# Mutations in a minibinder modelled against bacterial hemerythrin

A tryptophan, set among leucines and a histidine in a helix near the C-terminus, is a landmark of this bacterial hemerythrin, a member of a family of oxygen-binding iron proteins. The protein served as the target for a 70-residue helical minibinder. All structures and outcomes below came from computation, and no affinity was measured.

Target sequence: MAFFTWEDRYSVNVFEMDEQHKKLVKMLNDLFEAMLSGKGREIVGKVLTDLVAYTKVHFSAEEELMRKNAYPDLLNHKKEHDALAKKAIELDQKFHSTKMSLTVETGNFLKDWLTNHILYTDKKYGQYLNAKGLK

Starting binder sequence: MSKEEKKKEMEEEFEKFREEFIREFFKRKGVDEDDEESLEEFFKSEDADEFALAMEVFKFVSEILSDSLQ

In silico complex, binder last:
Amino acid sequence: MAFFTWEDRYSVNVFEMDEQHKKLVKMLNDLFEAMLSGKGREIVGKVLTDLVAYTKVHFSAEEELMRKNAYPDLLNHKKEHDALAKKAIELDQKFHSTKMSLTVETGNFLKDWLTNHILYTDKKYGQYLNAKGLK
Amino acid sequence: MSKEEKKKEMEEEFEKFREEFIREFFKRKGVDEDDEESLEEFFKSEDADEFALAMEVFKFVSEILSDSLQ
């Protein structure tokens, strides 16, 4: 199952960046399919590690392109890339660190978030449609 | 299309994909998403770890794609 299908509207009109984004989308879909298919924690962890590694390659390539073209906002983009790369490394380490990859605190947060998401988002979406005159 | 309209459209597509993943994940795991007790049992199980990873990955990918559209 493909969760993110590449569409031409996602193009940034730079061939190399578009190809790297397509590869990130493919790796993301592979990760989600591995989780859905019950391929086991070791395989899911390997796919996650590969995704994180490629994300760093992509950020470096994007920053170099910005540098070559003297993009005025390069430093802010690099700060965001560094923060995202740190978060990605932490996610990868957290998943691999123990058999129980989540703390009880994290698990309770996700349970509460998802419960609120199901109950709240479905109601909010229905209310939004009703406000637009759809029943 | 303005930056704000493009970002909003991407967020709507991302939310749609996340909802579709959640429904499929629960379907394959035999979880009744409309039953609070079923959800509680699920979040105590080992399968919840993979679900938690998926939710973090959705958030992370949204940030990457949004950043690349600037």

Each candidate was made from, and compared with, the best design up to that point, called the reference. Mutated residues always belong to the binder. The first reference was the starting design, which could not be placed on the target with confidence.

## Phe25→Trp

Phe25→Trp, in the binder's first helix, left predicted binding about the same. The larger ring gave the binder no more definite a position on the target, and the starting design remained the reference.

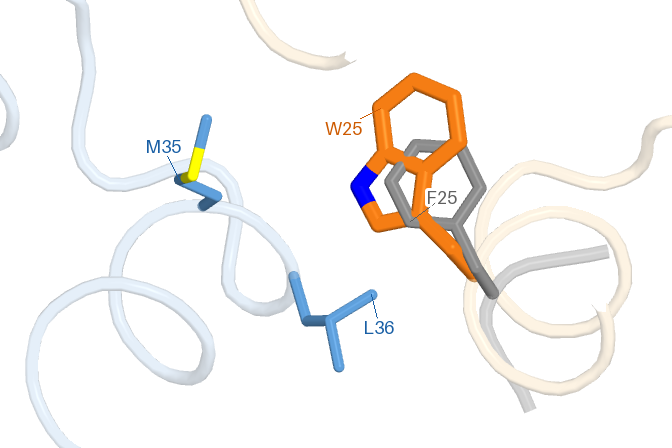
Phe25→Trp is shown near target Met35 and Leu36, with the old side chain gray, the new one orange and target residues blue. Each close-up shows one of several predicted models, with close polar atoms joined by dashes; a bond that most other predictions lack is treated as absent in the text.

## Leu53→Ile

With Leu53→Ile, in the third helix, the binder was predicted to bind about as tightly as before. The isoleucine lay against target Phe95, a reasonable partner for an aliphatic side chain, but the contact brought no clear advantage and the mutation was not kept.

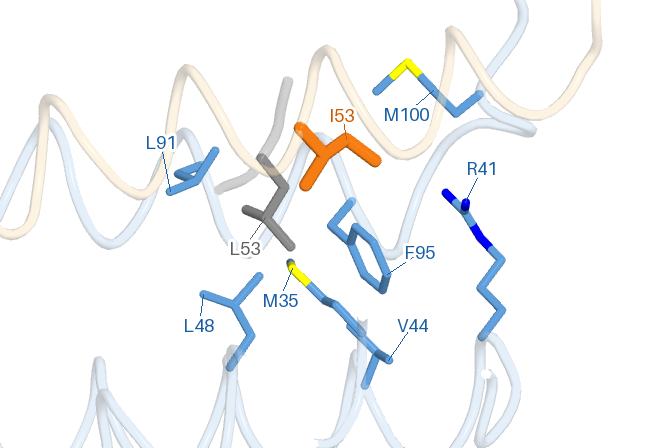
Leu53→Ile is shown with target Met35, Leu48, Leu91, Phe95 and their neighbours.

## Glu15→Val + Leu39→Gln + Phe60→Ser

Glu15→Val + Leu39→Gln + Phe60→Ser, one mutation in each helix, was predicted to bind more weakly and was discarded. Neither design had a reliable placement, so contacts could not explain the decline. Replacing leucine and phenylalanine with polar residues may have removed hydrophobic surface useful for folding or docking.

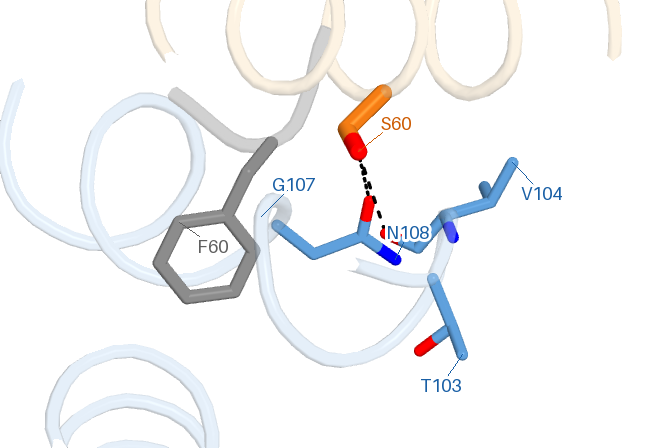
Phe60→Ser is shown near target Thr103, Val104, Gly107 and Asn108, with the old binder superposed on the new pose.

## Glu19→Met + Glu40→Asp + Ala54→Leu

No real change in predicted binding followed Glu19→Met + Glu40→Asp + Ala54→Leu. Met19, in the first helix, met target His117 and Ile118; Asp40, in the second, formed a salt bridge with target Lys111; and Leu54, in the third, rested against target Phe32 and Met35. Although chemically sensible, these pairings did not displace the reference.

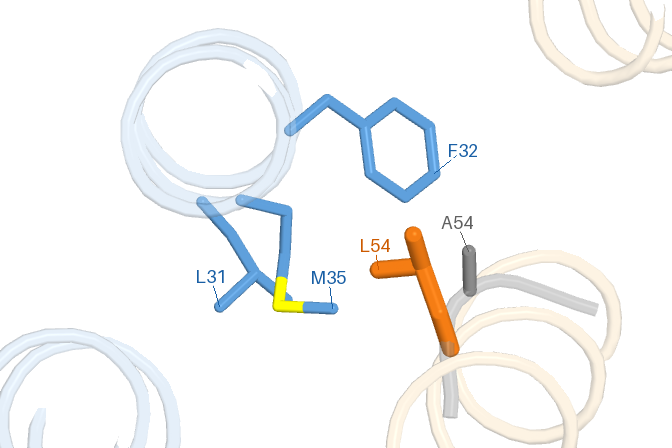
Ala54→Leu is shown with target Leu31, Phe32 and Met35.

## Phe60→Trp + Gln70→Asn

Phe60→Trp + Gln70→Asn was predicted to bind more tightly and became the reference. The binder now had a defined position, with Trp60 of the third helix lying against target Ala88 and hydrogen-bonding to the backbone of target Leu84. Tryptophan offers both a broad nonpolar face and a ring NH donor, which phenylalanine lacks. Asn70, at the binder's tail, held no lasting contact, so Trp60 was the likelier contributor, though neither mutation was tested alone.

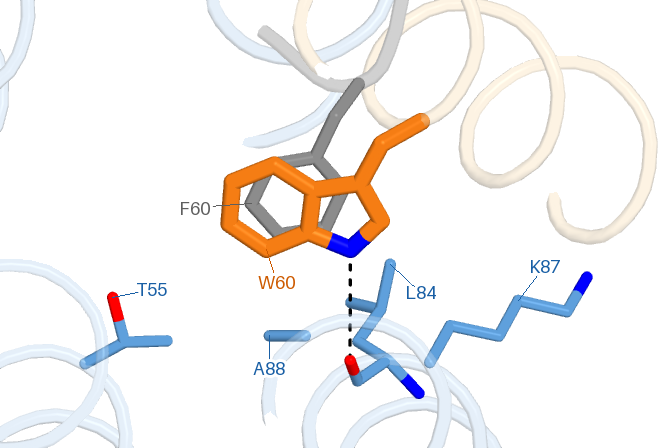
Phe60→Trp is shown with target Thr55, Leu84, Lys87 and Ala88, with the old binder superposed on the new pose.

## Lys29→Tyr + Glu50→Ser + Phe58→Thr

Predicted binding was essentially unchanged by Lys29→Tyr + Glu50→Ser + Phe58→Thr, which was not adopted. In the first helix, Tyr29 hydrogen-bonded to the backbone of target Met35, a residue the lysine had only grazed. In the third, the shorter Ser50 gave up target Phe95, and Thr58 retained little of the phenylalanine's contact with target Phe32. The binder moved, bringing its Trp60 against target Val52 and its Ser68 to target His21, so gains and losses may have cancelled.

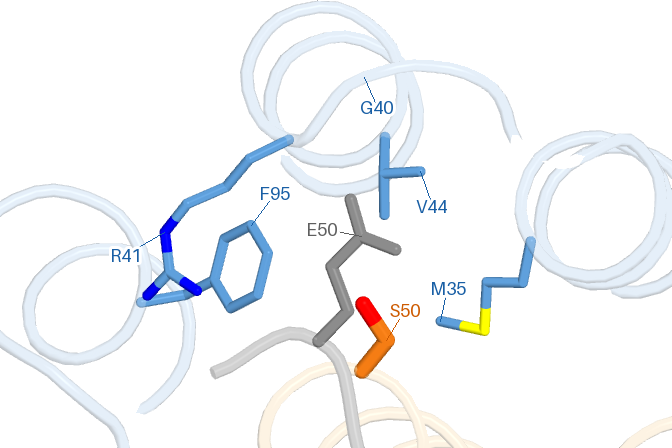
Glu50→Ser is shown with target Met35, Gly40, Arg41, Val44 and Phe95.

## Glu13→Gln + Phe14→Trp + Asp67→Ser

Tighter binding was predicted for Glu13→Gln + Phe14→Trp + Asp67→Ser, and all three mutations were carried forward. Glu13, in the first helix, had paired with target Arg9 but sat close to the like charge of target Glu7. Neutral Gln13 instead touched target Phe4 and hydrogen-bonded to Tyr10 and the Thr5 backbone. Trp14 extended its position's reach from target Phe4 to Leu28 and Phe32, while Ser67, in the third helix, only brushed target Glu80 and Leu84.

As the binder resettled, its Glu9 took up the salt bridge to target Arg9 and its Arg18 reached target Trp113. Relief of charge repulsion and broader aromatic packing were both plausible causes, but could not be separated.

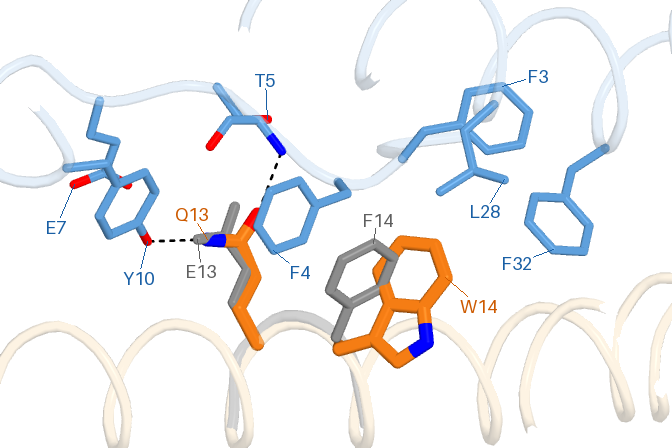
Glu13→Gln and Phe14→Trp are shown with target Phe4, Thr5, Glu7, Tyr10, Leu28 and Phe32, with the old binder superposed on the new pose.

## Asp34→Asn + Leu53→Phe

Asp34→Asn + Leu53→Phe was predicted to bind more weakly and was dropped. Asn34, in a loop, made only glancing contact with target Ile118. Leu53 had occupied a hydrophobic pocket formed by target Met35, Leu48, Leu91 and Phe95; the phenylalanine kept these partners and added Met100. However, the binder shifted, breaking the salt bridge from its Asp49 to target Arg41 and parting its Ile64 from target Leu84.

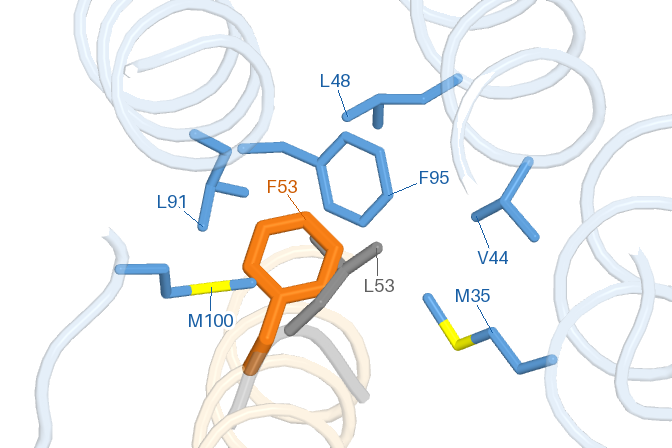
Leu53→Phe is shown with target Met35, Leu48, Leu91, Phe95 and Met100.

## Leu53→Phe

On its own, Leu53→Phe was predicted to bind far more weakly, and the reference stood. The ring again reached target Met100 and the binder again moved, losing the Asp49 salt bridge and the contacts of its Ala54 with target Phe32 and Met35. The ring was probably too bulky to enter the pocket without displacing its own helix. The contacts did not explain why the loss had been smaller alongside Asn34.

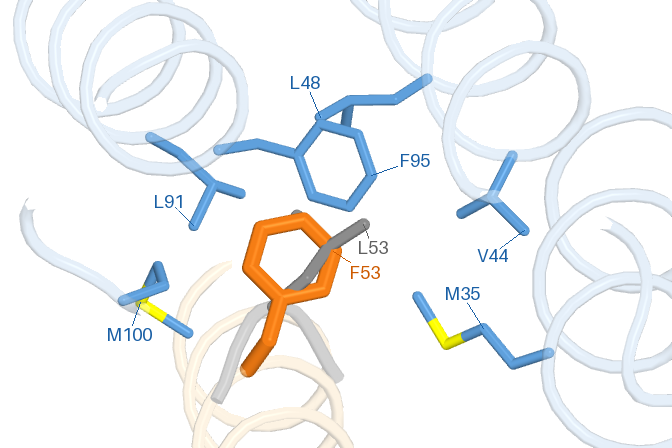
Leu53→Phe is shown among target Met35, Val44, Leu48, Leu91, Phe95 and Met100.

## Ile22→Lys + Lys29→Arg

Ile22→Lys + Lys29→Arg, both in the first helix, weakened predicted binding and was not retained. Ile22 had lain against target Trp113 and Leu114, whereas the lysine found no stable partner, as might be expected of a charge facing a nonpolar patch. Arg29 gained a hydrogen bond to the backbone of target Met35, but those from binder Gln13 and Arg28 to the target backbone disappeared.

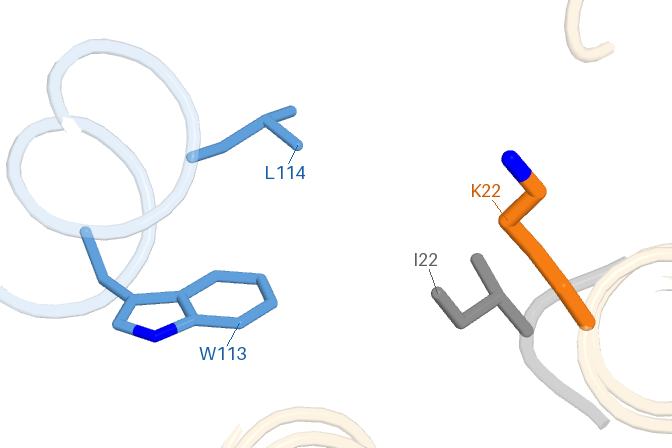
Ile22→Lys is shown with target Trp113 and Leu114.

## Trp14→Phe + Arg18→Lys + Trp60→Tyr

Much weaker binding was predicted for Trp14→Phe + Arg18→Lys + Trp60→Tyr, so it was set aside. Phe14 kept target Phe4 but no longer reached Leu28 or Phe32, and Lys18 only skimmed target Trp113. Tyr60 lay against target Leu84 and Ala88, without the tryptophan's Thr55 contact or backbone hydrogen bond. Shrinking both aromatic side chains probably contributed, although the share of each mutation was unknown.

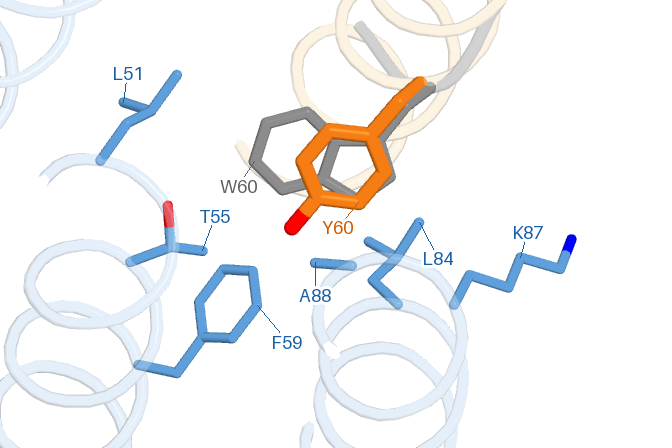
Trp60→Tyr is shown with target Leu51, Thr55, Phe59, Leu84, Lys87 and Ala88.

## Arg23→Gln + Glu40→Asp

Arg23→Gln + Glu40→Asp was predicted to bind about as well as the reference, which stayed in place. Gln23, in the first helix, lost only a marginal contact with target Ile118. Asp40 preserved the salt bridge to target Lys111, suggesting that either acid could serve there.

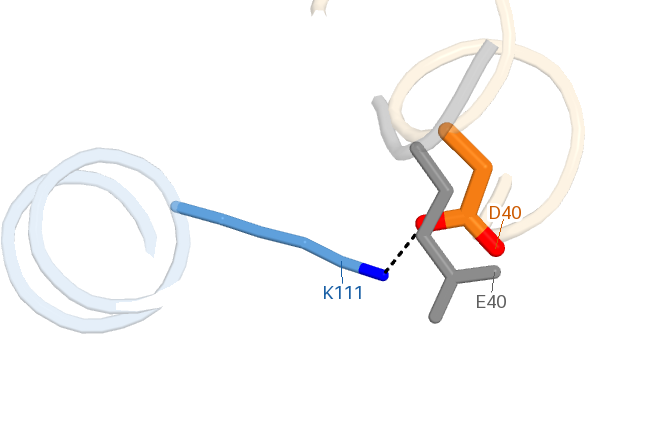
Glu40→Asp is shown with target Lys111.

## Lys27→Arg

The first-helix mutation Lys27→Arg was predicted to bind more weakly and was rejected. Neither side chain engaged the target consistently. Binder Ala54 lost its contact with target Phe32, but the contacts offered no direct explanation for the result.

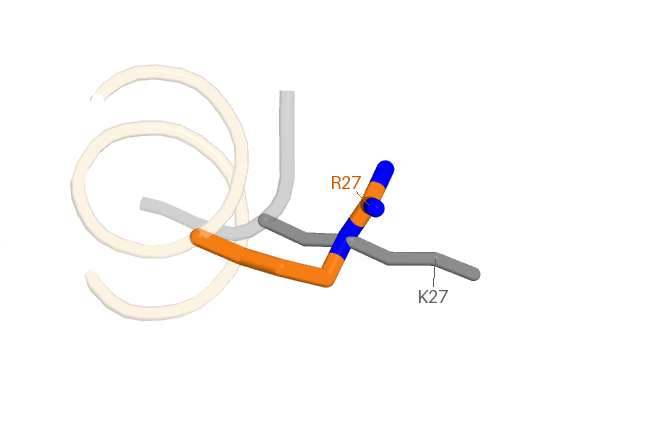
Lys27→Arg is shown, with no target residue near enough to be drawn.

## Ile64→Gln

Ile64→Gln, in the third helix, gave weaker predicted binding and was not kept. The isoleucine had rested against target Leu84, while the polar glutamine made no persistent contact. The binder repositioned: its Lys3 and Lys7 met target Tyr120 and Thr115, and its Gln13, Trp14 and Arg18 each lost an interaction. The nonpolar contact at position 64 therefore appeared to help hold the whole binder in register.

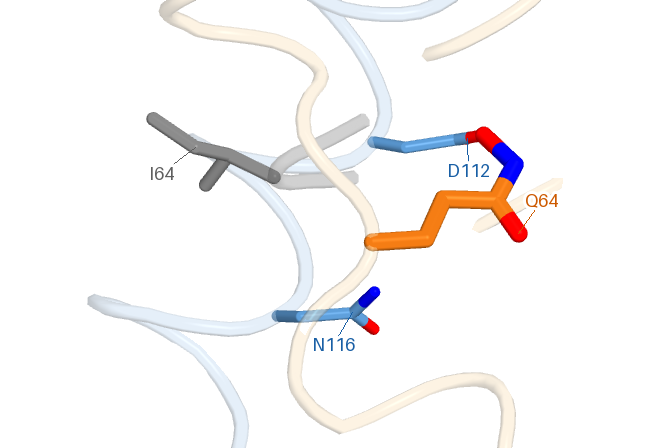
Ile64→Gln is shown near target Asp112 and Asn116, with the old binder superposed on the new pose.

## Phe17→Leu + Ala52→Lys + Leu53→Tyr

Phe17→Leu + Ala52→Lys + Leu53→Tyr was predicted to bind far more weakly and was discarded; it could no longer be placed reliably. In the reference, first-helix Phe17 touched target Phe3 and Phe32, and third-helix Ala52 sat against target Met100 and Leu102. The candidate removed an aromatic ring, put a long charged chain at a nonpolar contact and again placed a ring at position 53. Any of these could have disrupted docking.

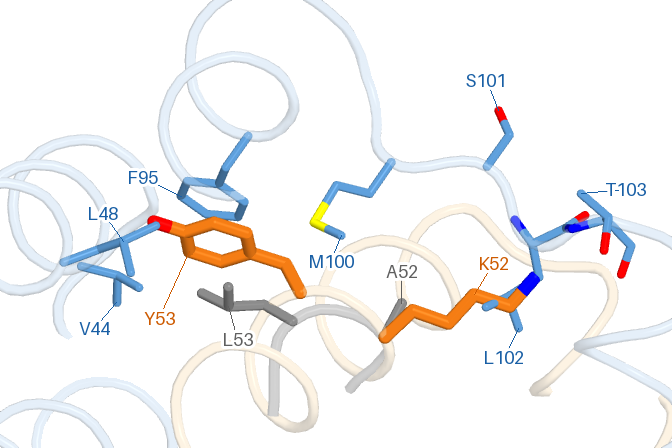
Leu53→Tyr and Ala52→Lys are shown with target Leu48, Phe95, Met100 and Leu102, with the candidate superposed on the earlier pose.

## Glu19→Ser + Glu36→Val + Glu50→Asn

Predicted binding weakened with Glu19→Ser + Glu36→Val + Glu50→Asn, and the reference was unchanged. Ser19 no longer reached target His117, and Val36, in the second helix, could not reproduce the glutamate's salt bridge to target Lys111. Asn50 made firmer contact with target Met35, but the binder shifted, separating its Arg18 and Phe26 from target Trp113 and Leu114. Losing the long acidic side chains may have loosened this side of the interface.

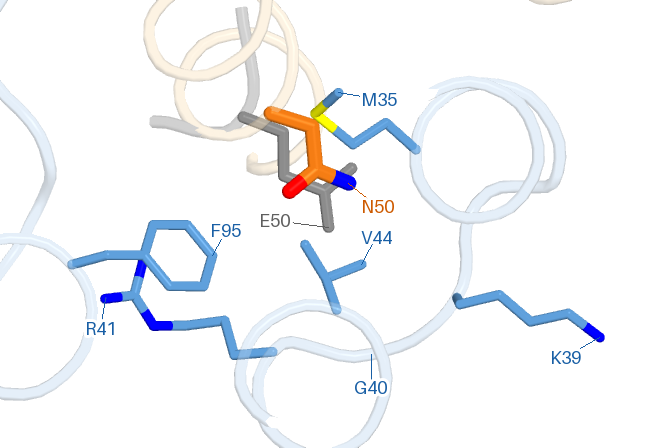
Glu50→Asn is shown with target Met35, Arg41, Val44, Phe95 and their neighbours.

## Glu9→Arg + Arg18→Leu + Leu69→Gly

Glu9→Arg + Arg18→Leu + Leu69→Gly made little difference to predicted binding and was not adopted. In the first helix, a salt bridge to target Arg9 gave way to neighbouring like charges, while Leu18 maintained contact with target Trp113. Gly69, in the tail, grazed target Val12. Either the salt bridge was worth little, or new contacts from binder Glu20 and Phe21 to target Phe3 offset its loss.

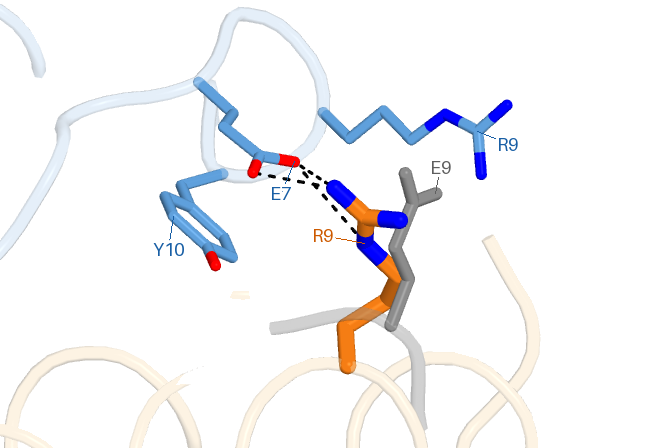
Glu9→Arg is shown with target Glu7, Arg9 and Tyr10, with the old binder superposed on the new pose.

## Arg18→Lys + Ile22→Tyr + Lys44→Gln

Arg18→Lys + Ile22→Tyr + Lys44→Gln was predicted to bind more tightly and became the reference. Lys18 still lay against target Trp113, and Tyr22 kept target Leu114 while releasing Trp113. Position 44, in the second helix, stayed clear of the target. Binder Glu50 and Val57 gained contacts with target Met35 and Leu28, whereas binder Trp14 lost target Phe4 and Phe32. A tyrosine ring could plausibly cover Leu114 in a way that Lys22 had not, but the contacts did not single out a cause.

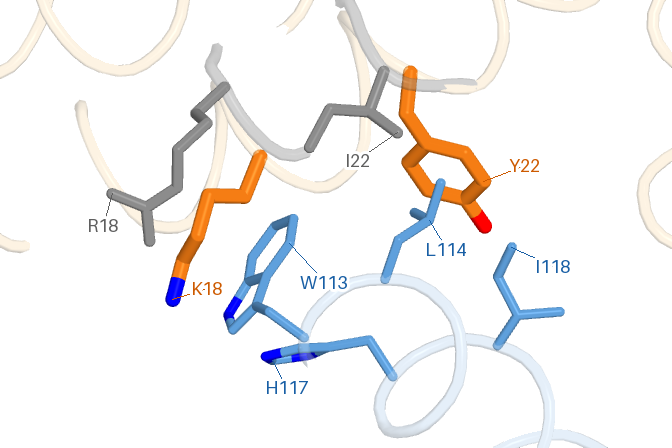
Ile22→Tyr and Arg18→Lys are shown with target Trp113, Leu114, His117 and Ile118.

## Glu9→Ala

Glu9→Ala was predicted to bind more tightly and was retained. The alanine only brushed target Arg9 and Tyr10, which the glutamate had engaged directly. Binder Glu12 took over the salt bridge to Arg9, while binder Phe51 reached target Trp113 and binder Leu69 reached target Glu62. The charge at position 9 thus seemed dispensable, consistent with the tolerance of arginine there, and a small, helix-favoring residue may have let the binder settle more closely.

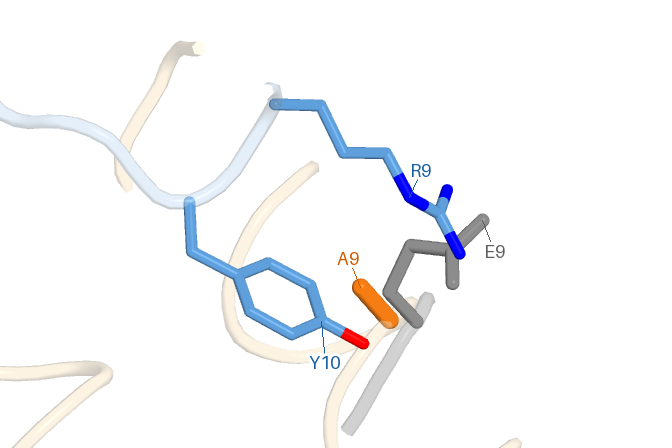
Glu9→Ala is shown with target Arg9 and Tyr10.

## The resulting design and the target's preferences

The best design overall carried Glu9→Ala + Glu13→Gln + Phe14→Trp + Arg18→Lys + Ile22→Tyr + Lys44→Gln + Phe60→Trp + Asp67→Ser + Gln70→Asn. It was predicted to bind far more tightly than the start, with a confidently modelled interface.

Final binder sequence: MSKEEKKKAMEEQWEKFKEEFYREFFKRKGVDEDDEESLEEFFQSEDADEFALAMEVFKWVSEILSSSLN

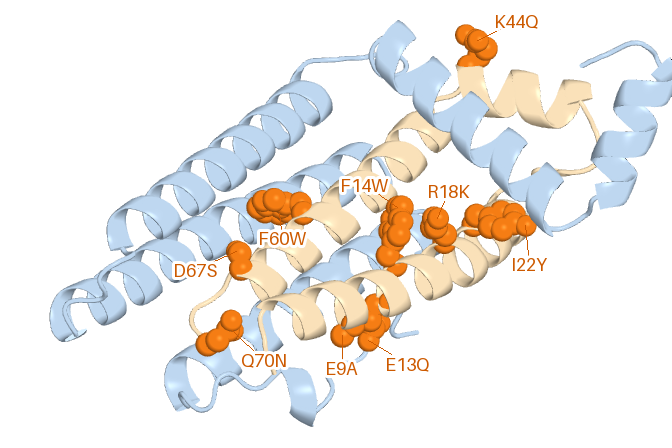
The final complex is shown with the target in pale blue, the binder in pale orange and side chains that differ from the start as orange spheres.

The predictions favored a largely hydrophobic interface, carried mainly by the binder's first and third helices. In the third, they favored tryptophan at 60, against target Leu51, Val52, Thr55, Leu84 and Ala88 and hydrogen-bonded to the Leu84 backbone. They also favored leucine at 53, by target Met35, Leu48 and Phe95, and a nonpolar residue such as isoleucine at 64.

In the first helix, Phe17 and Phe21 covered target Phe3 and Phe32, while position 22 appeared to need a ring or aliphatic group for target Leu114. Neutral, hydrogen-bonding Gln13 suited the surroundings of target Thr5, Glu7 and Tyr10, and alanine was preferred to glutamate at 9. Trp14 entered with an improvement but ended without a steady target contact. Salt bridges from binder Glu12, Arg28 and Asp49 to target Arg9, Glu33 and Arg41 completed the modelled interface.

The clearest things to avoid were an aromatic ring at binder position 53 and a polar glutamine at 64; arginine at 27 was also disfavored, for unclear reasons. On the less certain evidence of combined mutations, the predictions also argued against lysine at 22 or 52, smaller rings at 14 and 60, and removing the glutamates at 19 and 36.